The target is a BLUF domain-containing protein from Brevundimonas: MVLHRVIYASEAVGATGVSTLTLAHILGASEANNRRDGITAAVMFHRGHIVQAMEGRRADLDRLMLRLLADRRHTGLRVLVDTPISSRMLPDAISVCPDPRALLERIGVVEISRLTANEAEAMLDFKYAA

The starting antibody Fv, numbered sequentially along each chain: VH: QVQLQESGPGLVKPSETLSLTCTVSGFSVSDYQSHWVRQAPGKGLEWLGVILGDGGTNYNTPFTSRLTISVDTSKNQFSLKLSSVTAADTAVYYCAREDEVSLDHWGQGTLVTVSS VL: EIVLTQSPDFQSVTPKEKVTITCRASQSVLFALHWYQQKPDQSPKLLIKHSSELESGIPSRFSGSGSGTDFTLTINSLEAEDAATYYCQQSISTPFTFGQGTKLEIK

Here is the predicted structure of the unmutated complex.
Amino acid sequence: MVLHRVIYASEAVGATGVSTLTLAHILGASEANNRRDGITAAVMFHRGHIVQAMEGRRADLDRLMLRLLADRRHTGLRVLVDTPISSRMLPDAISVCPDPRALLERIGVVEISRLTANEAEAMLDFKYAA
Amino acid sequence: QVQLQESGPGLVKPSETLSLTCTVSGFSVSDYQSHWVRQAPGKGLEWLGVILGDGGTNYNTPFTSRLTISVDTSKNQFSLKLSSVTAADTAVYYCAREDEVSLDHWGQGTLVTVSS
Amino acid sequence: EIVLTQSPDFQSVTPKEKVTITCRASQSVLFALHWYQQKPDQSPKLLIKHSSELESGIPSRFSGSGSGTDFTLTINSLEAEDAATYYCQQSISTPFTFGQGTKLEIK
């Protein structure tokens, strides 16, 4: 069985930039679909920026990405990582980074809009350090 | 059957506002993303922008100061206004529907010429 | 902005031959790459969506392949009615962008 990891960054759209309703919709829809499709994921939401890592089978990730691309509540989507993996790093159908500022400071990310593939991968490693 | 049709003046004077309406049938404009795309004579396709059924918009960067896309759900229509036009805005203008991130249905197109 | 570069710009082809058109994206668009056909004085028509999915009503001689940055449209046995300009288009993010087009003519 070949697993893949996709990490993308995007920006939330709205009158105030960040919406609690938007985040709730993303989390609710993602958890149910991810459990069904064997996808595990982690998301960080910080000052209007979304960074989500997802792991699963290629076909299941492609269906998830189709739904995410069709969702106009975010824009500027940029694929940071799209690679086969030998084993999962993400244990849950979805988890939310509880303190994005602390995580970004720990990794040394200055500007989230310029997040690199290496920085995105590093964010996954810090989830397991606790 | 899904149909889109552009309407509006075919001739616009420089510095004035180009205004077009797309009338749709076979679907509700509130359920889909609605796009404008143009094509200068002998040139390729240029995406202008999109409007959601709730009125949210996203415009191609060169047009952000001149372009307004709006939607009228009661008439099942969406519209384009491009201000301060020049000869460079002469093109065939298409409206199109997005479904599952592709533009699956297009209007017939309408030529708008910018000339004195 | 994501740039799509098609190759070739122009090709003169004989009926019944296999035709291949490529599209390269400046950054990954995953599967969000679509192909359109435009005949003279007509609007574009969707042929292939999501890189490889044939749109309803399109002849099976058309096929698409690729993922990420490199994509191909194939016409397995060209017919005279296939003389047209072909465009690839990405929808991974706005602004949506099109390739510059590939014009096919019948020899």

All structures and binding outcomes here are computed predictions, with no measurements behind them.

## Design 1

Q: The swaps are heavy-chain aspartate 99 to lysine, light-chain serine 51 to alanine and light-chain phenylalanine 96 to leucine, all at positions without steady target contact. Claim: predicted binding beats the starting design's. Agree or disagree?

A: Agree, and this becomes the current lead. The new residues make no steady contact either, and light-chain Phe31 loses target Leu69, so contacts don't explain the gain.

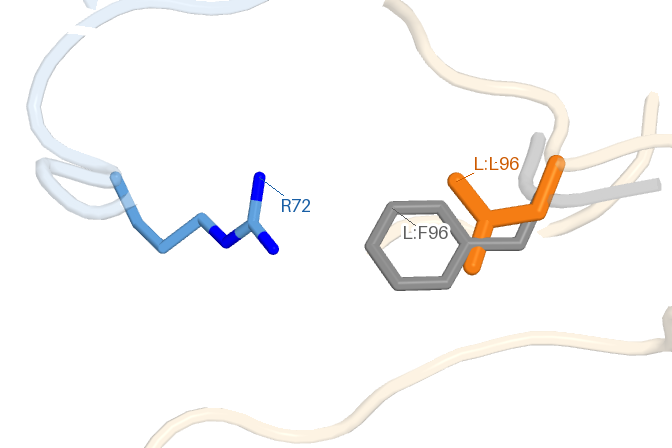
Light-chain phenylalanine 96 (gray) to leucine (orange), with target Arg72 (blue). Throughout, dashed lines are the polar contacts of just the one model drawn; the description keeps to bonds found in a majority of the models.

## Design 2

Q: Light-chain serine 28 to phenylalanine and serine 93 to glycine come together. Ser28 touches target Val79; Ser93 touches target Leu77 and hydrogen-bonds to its backbone. What happens to binding?

A: It is predicted to drop sharply. Light-chain Phe28 makes no steady contact, Gly93 only grazes target Gly76, and light-chain Leu30 loses target Asp82. The missing hydrogen bond may contribute.

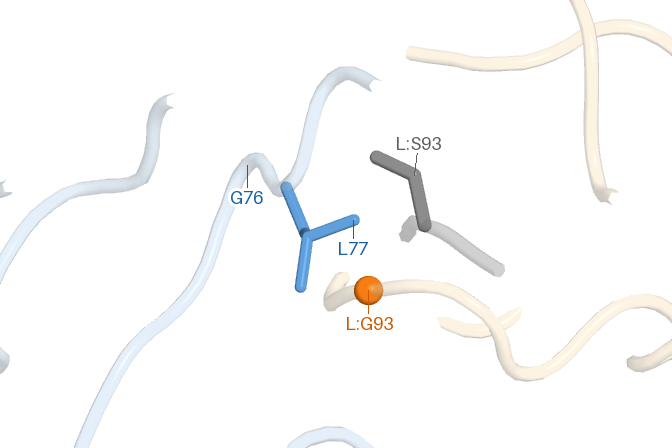
Light-chain serine 93 to glycine, with target Gly76 and Leu77.

## Design 3

Q: Heavy-chain glutamine 33 to isoleucine alters a contact with target Arg72, and light-chain leucine 30 to isoleucine alters contacts with target Met65, Val79 and Asp82. Is the target held more firmly?

A: No, far less firmly in the prediction, which finds no reliable binding arrangement. Isoleucine branches nearer the backbone than leucine and may fit poorly, though either swap could be responsible.

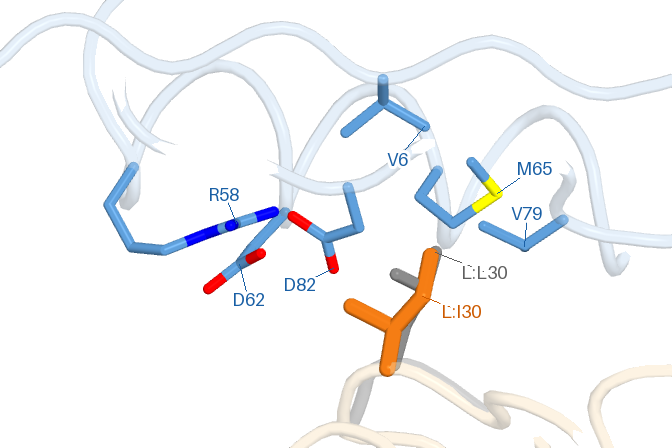
Light-chain leucine 30 to isoleucine, with target Met65, Val79 and Asp82.

## Design 4

Q: Heavy-chain leucine 52 to phenylalanine and valine 101 to serine join light-chain threonine 94 to serine. Leu52 touches target Arg72, Val101 touches target Leu66, Leu69 and Ala70, and Thr94 hydrogen-bonds to target Thr75. Better or worse than the current lead?

A: Far worse in predicted binding, with no dependable placement. Polar serine at heavy-chain 101 may suit the target's leucines poorly.

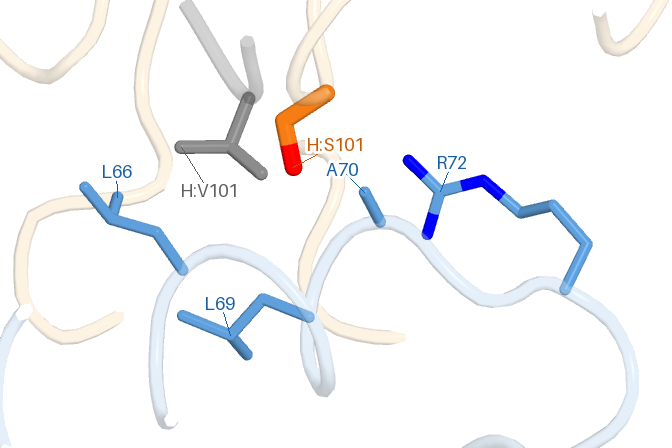
Heavy-chain valine 101 to serine, with target Leu66, Leu69 and Ala70.

## Design 5

Q: Light-chain serine 28 to isoleucine and serine 93 to methionine replace the partners of target Val79 and Leu77, respectively. How does predicted affinity change?

A: It falls steeply, and the complex is uncertain. Losing these small hydrogen-bonding side chains may again be the cost.

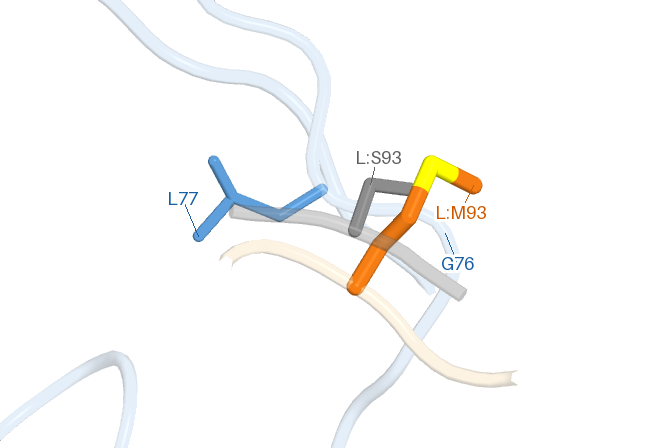
Light-chain serine 93 to methionine, with target Gly76 and Leu77.

## Design 6

Q: Heavy-chain leucine 52 to isoleucine and valine 101 to tyrosine join light-chain threonine 94 to asparagine. The originals meet target Arg72, the helix around Leu66, and Thr75, respectively. Claim: this beats the current lead. Agree or disagree?

A: Disagree; predicted binding is much worse, with no trustworthy arrangement. Tyrosine may be too bulky against the helix, but its effect isn't isolated.

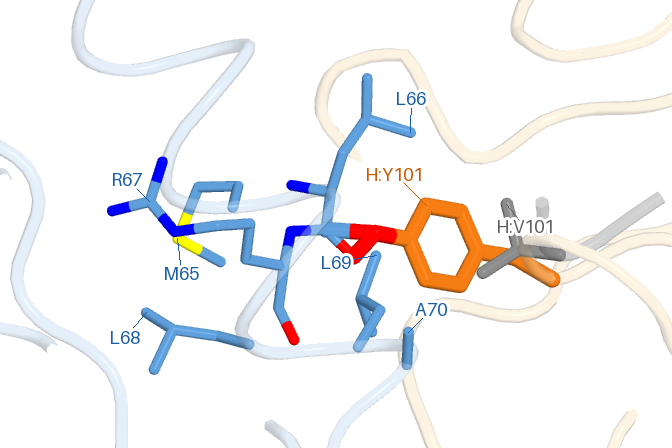
Heavy-chain valine 101 to tyrosine, with target Met65 through Ala70.

## Design 7

Q: Heavy-chain glutamine 33 to aspartate and glutamate 98 to tryptophan join light-chain serine 28 to valine. Gln33 touches target Arg72, Glu98 forms a salt bridge with it, and Ser28 touches target Val79. What happens to binding?

A: It is expected to fall greatly, and the new contacts are unclear. Tryptophan may crowd its surroundings, or valine may be a poor substitute for polar serine.

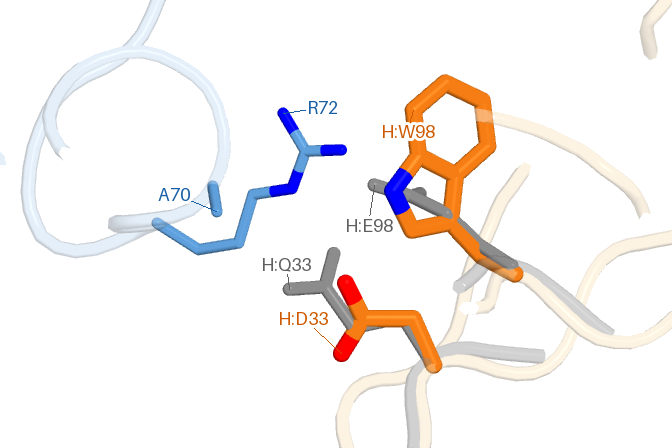
Heavy-chain glutamine 33 to aspartate and glutamate 98 to tryptophan, overlaid on the earlier pose, with target Ala70 and Arg72.

## Design 8

Q: The light-chain swaps are leucine 30 to aspartate and isoleucine 92 to leucine. Leu30 touches target Met65, Val79 and Asp82; Ile92 touches target Leu69, Leu77 and Val79. Does the grip tighten?

A: No, the modelled grip is far weaker, with no settled placement. Aspartate probably pays for bringing negative charge near hydrophobic residues and target Asp82.

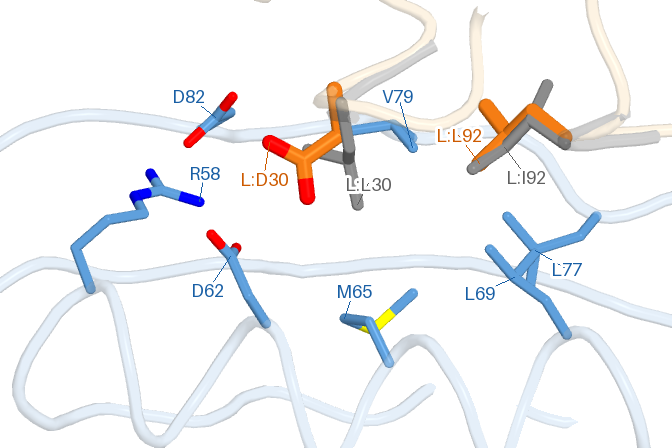
Light-chain leucine 30 to aspartate and isoleucine 92 to leucine, overlaid on the earlier pose, with target Met65, Leu69, Leu77, Val79 and Asp82.

## Design 9

Q: Heavy-chain leucine 103 to phenylalanine joins light-chain threonine 94 to arginine. Leu103 has no steady target contact; Thr94 hydrogen-bonds to target Thr75. Better or worse than the current lead?

A: Better in predicted binding, so both swaps carry forward. Neither new residue steadily touches the target. However, light-chain Ser28 gains packing and a hydrogen bond with target Asp82, and light-chain Leu30 reaches target Val6. Heavy-chain Gln33 and Glu98 lose target Arg72, and heavy-chain Val101 loses target Ala70. The benefit may be indirect, through a shift toward light-chain contacts.

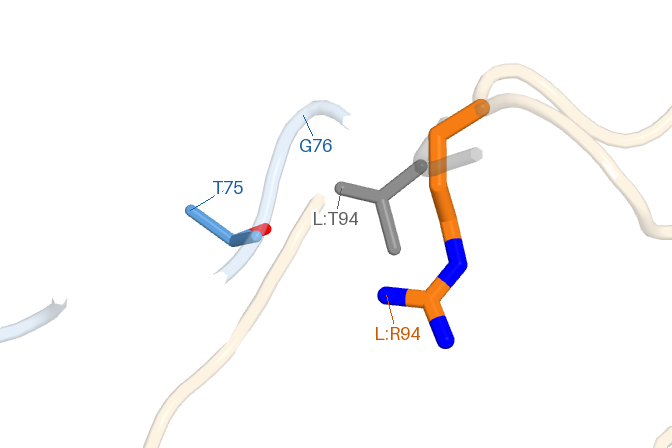
Light-chain threonine 94 to arginine, with target Thr75 and Gly76.

## Design 10

Q: Light-chain alanine 32 to valine and serine 91 to glycine change residues that graze target Leu69. Describe the change in predicted affinity.

A: It falls sharply. Val32 now rests against Leu69 and Gly91 still grazes it, but heavy-chain Val101 loses target Leu66, and light-chain Phe31 loses target Met65 and Leu69. The added bulk may displace more useful contacts.

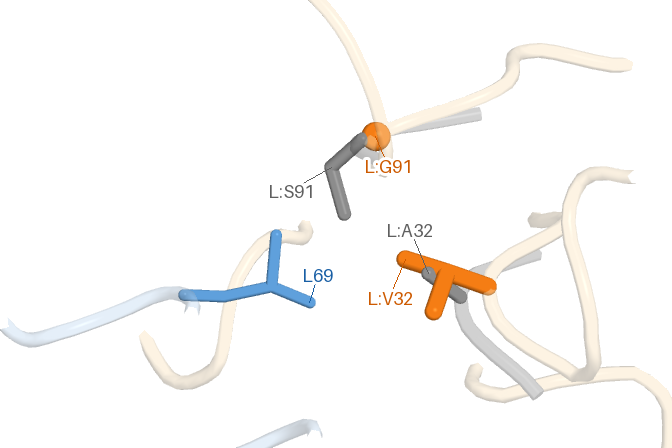
Light-chain alanine 32 to valine and serine 91 to glycine, with target Leu69.

## Design 11

Q: Heavy-chain leucine 52 to valine and glutamate 100 to leucine join light-chain phenylalanine 31 to isoleucine. Leu52 touches target Arg72, Glu100 brushes target Leu66, and Phe31 covers target Asp62, Met65, Leu66 and Leu69. Claim: binding improves. Agree or disagree?

A: Disagree; it is predicted to be far worse. Heavy-chain Val52 and Leu100 lack steady contacts, and Val101 loses target Leu66. Light-chain Ile31 keeps only target Asp62 and Leu66, suggesting the aromatic ring spans this helix better.

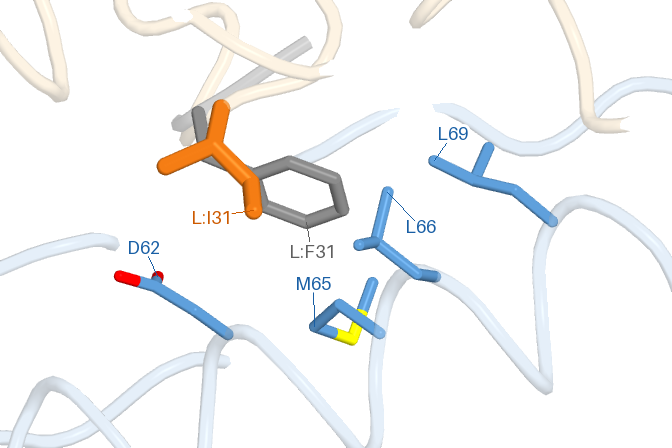
Light-chain phenylalanine 31 to isoleucine, with target Asp62, Met65, Leu66 and Leu69.

## Design 12

Q: The light-chain swaps are leucine 30 to isoleucine, serine 91 to aspartate and serine 93 to glycine. Leu30 touches target Val6, Met65, Val79 and Asp82, Ser91 brushes target Leu69, and Ser93 hydrogen-bonds to target Leu77's backbone. What happens to binding?

A: Computed binding drops greatly, leaving no reliable structure. The swaps at 30 and 93 both recur from earlier setbacks, and charge beside Leu69 may add a penalty.

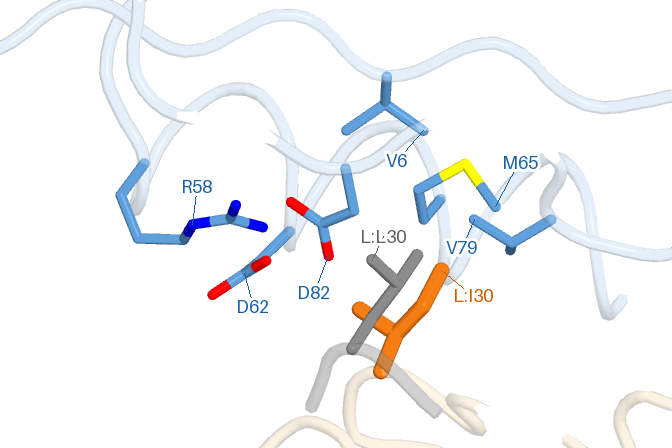
Light-chain leucine 30 to isoleucine, with target Val6, Met65, Val79 and Asp82.

## Design 13

Q: Heavy-chain serine 28 to glutamate joins light-chain isoleucine 92 to leucine. This serine has no steady target contact; Ile92 sits against target Leu69, Leu77 and Val79. Is the target bound more firmly?

A: No, far less firmly by prediction, and placement is uncertain. As in Design 8, this hydrophobic patch may prefer isoleucine's shape, although glutamate could contribute.

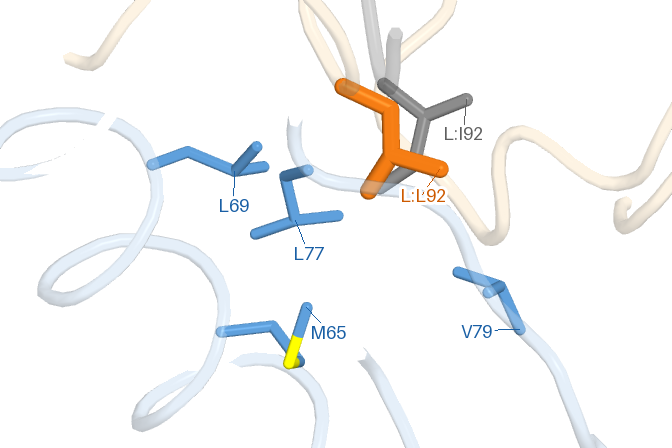
Light-chain isoleucine 92 to leucine, with target Leu69, Leu77 and Val79.

## Design 14

Q: The heavy-chain swaps are aspartate 54 to serine and valine 101 to aspartate. Asp54 skims target Arg72; Val101 touches target Leu66. Better or worse than the current lead?

A: Much worse in predicted binding, without a dependable complex. Together with the serine and tyrosine variants, this suggests heavy-chain 101 prefers a compact hydrophobic residue.

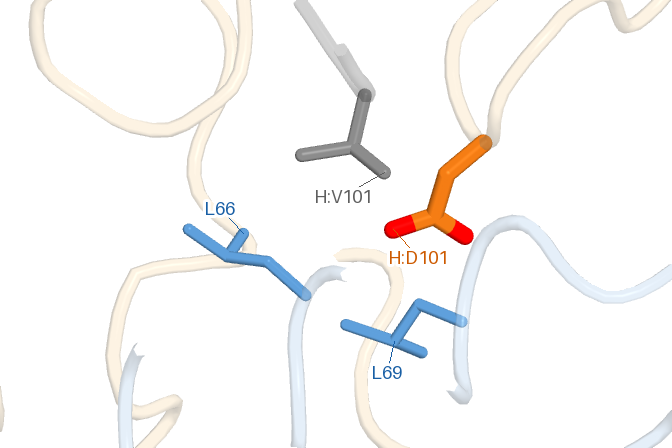
Heavy-chain valine 101 to aspartate, with target Leu66 and Leu69.

## Design 15

Q: Heavy-chain glycine 53 to lysine and glutamate 100 to tyrosine join light-chain phenylalanine 31 to aspartate. Gly53 grazes target Arg72, Glu100 grazes target Leu66, and Phe31 covers target Asp62, Met65, Leu66 and Leu69. How does predicted affinity change?

A: It falls, and the antibody docks differently. Heavy-chain Lys53 touches target Thr75. Heavy-chain Tyr100 meets target Glu11, Gly48 and His49, with a backbone hydrogen bond to Glu11. Light-chain Asp31 hydrogen-bonds to target Arg47's backbone. These contacts apparently don't make up for the original hydrophobic fit.

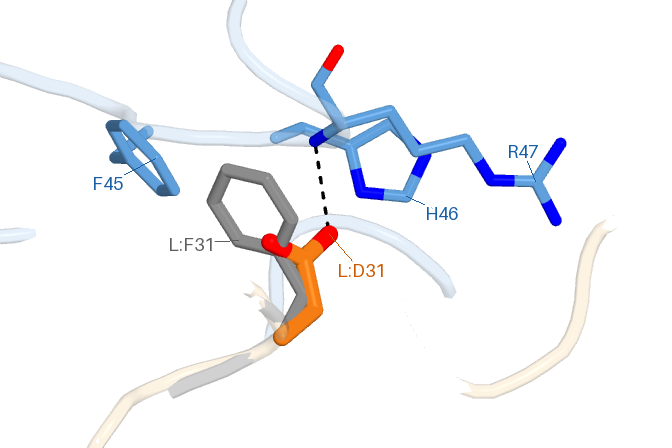
Light-chain phenylalanine 31 to aspartate, with the old binder overlaid on the new pose beside target Phe45, His46 and Arg47.

## What this target wants

Design 9 is the overall best, predicted to bind far better than the start, with a moderately confident interface. It carries heavy-chain Lys99 and Phe103 and light-chain Ala51, Arg94 and Leu96.

Its sequence: VH: QVQLQESGPGLVKPSETLSLTCTVSGFSVSDYQSHWVRQAPGKGLEWLGVILGDGGTNYNTPFTSRLTISVDTSKNQFSLKLSSVTAADTAVYYCAREKEVSFDHWGQGTLVTVSS VL: EIVLTQSPDFQSVTPKEKVTITCRASQSVLFALHWYQQKPDQSPKLLIKHASELESGIPSRFSGSGSGTDFTLTINSLEAEDAATYYCQQSISRPLTFGQGTKLEIK

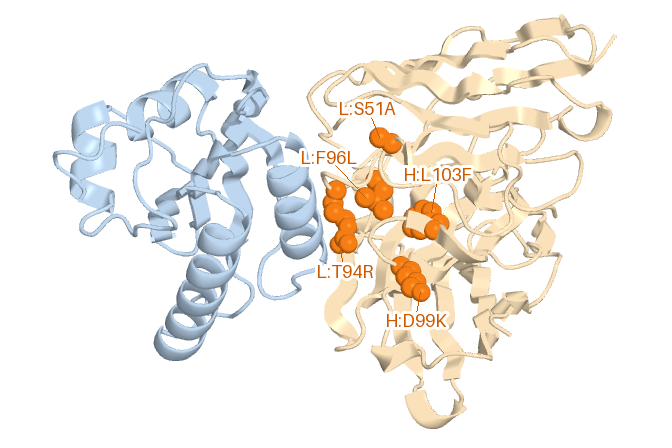
The final complex, with the target pale blue, the binder pale orange and changed side chains as orange spheres.

The predictions favor well-fitted hydrophobic side chains across the target's helix and neighboring strands. On the light chain, that means leucine at 30 against target Val6, Met65 and Val79, an aromatic ring at 31 along the helix, and isoleucine at 92 against target Leu69, Leu77 and Val79. Small polar serines at light-chain 28 and 93 supply hydrogen bonds to target Asp82 and the Leu77 backbone. Compact heavy-chain Val101 and light-chain His50 cover target Leu66, while heavy-chain Leu52 meets target Arg72.

The predictions disfavor charge, crowding or altered branching in this hydrophobic patch, and loss of those serines. Both gains come with new residues that make no steady target contact. Because every design combines swaps, each single-position preference remains an inference.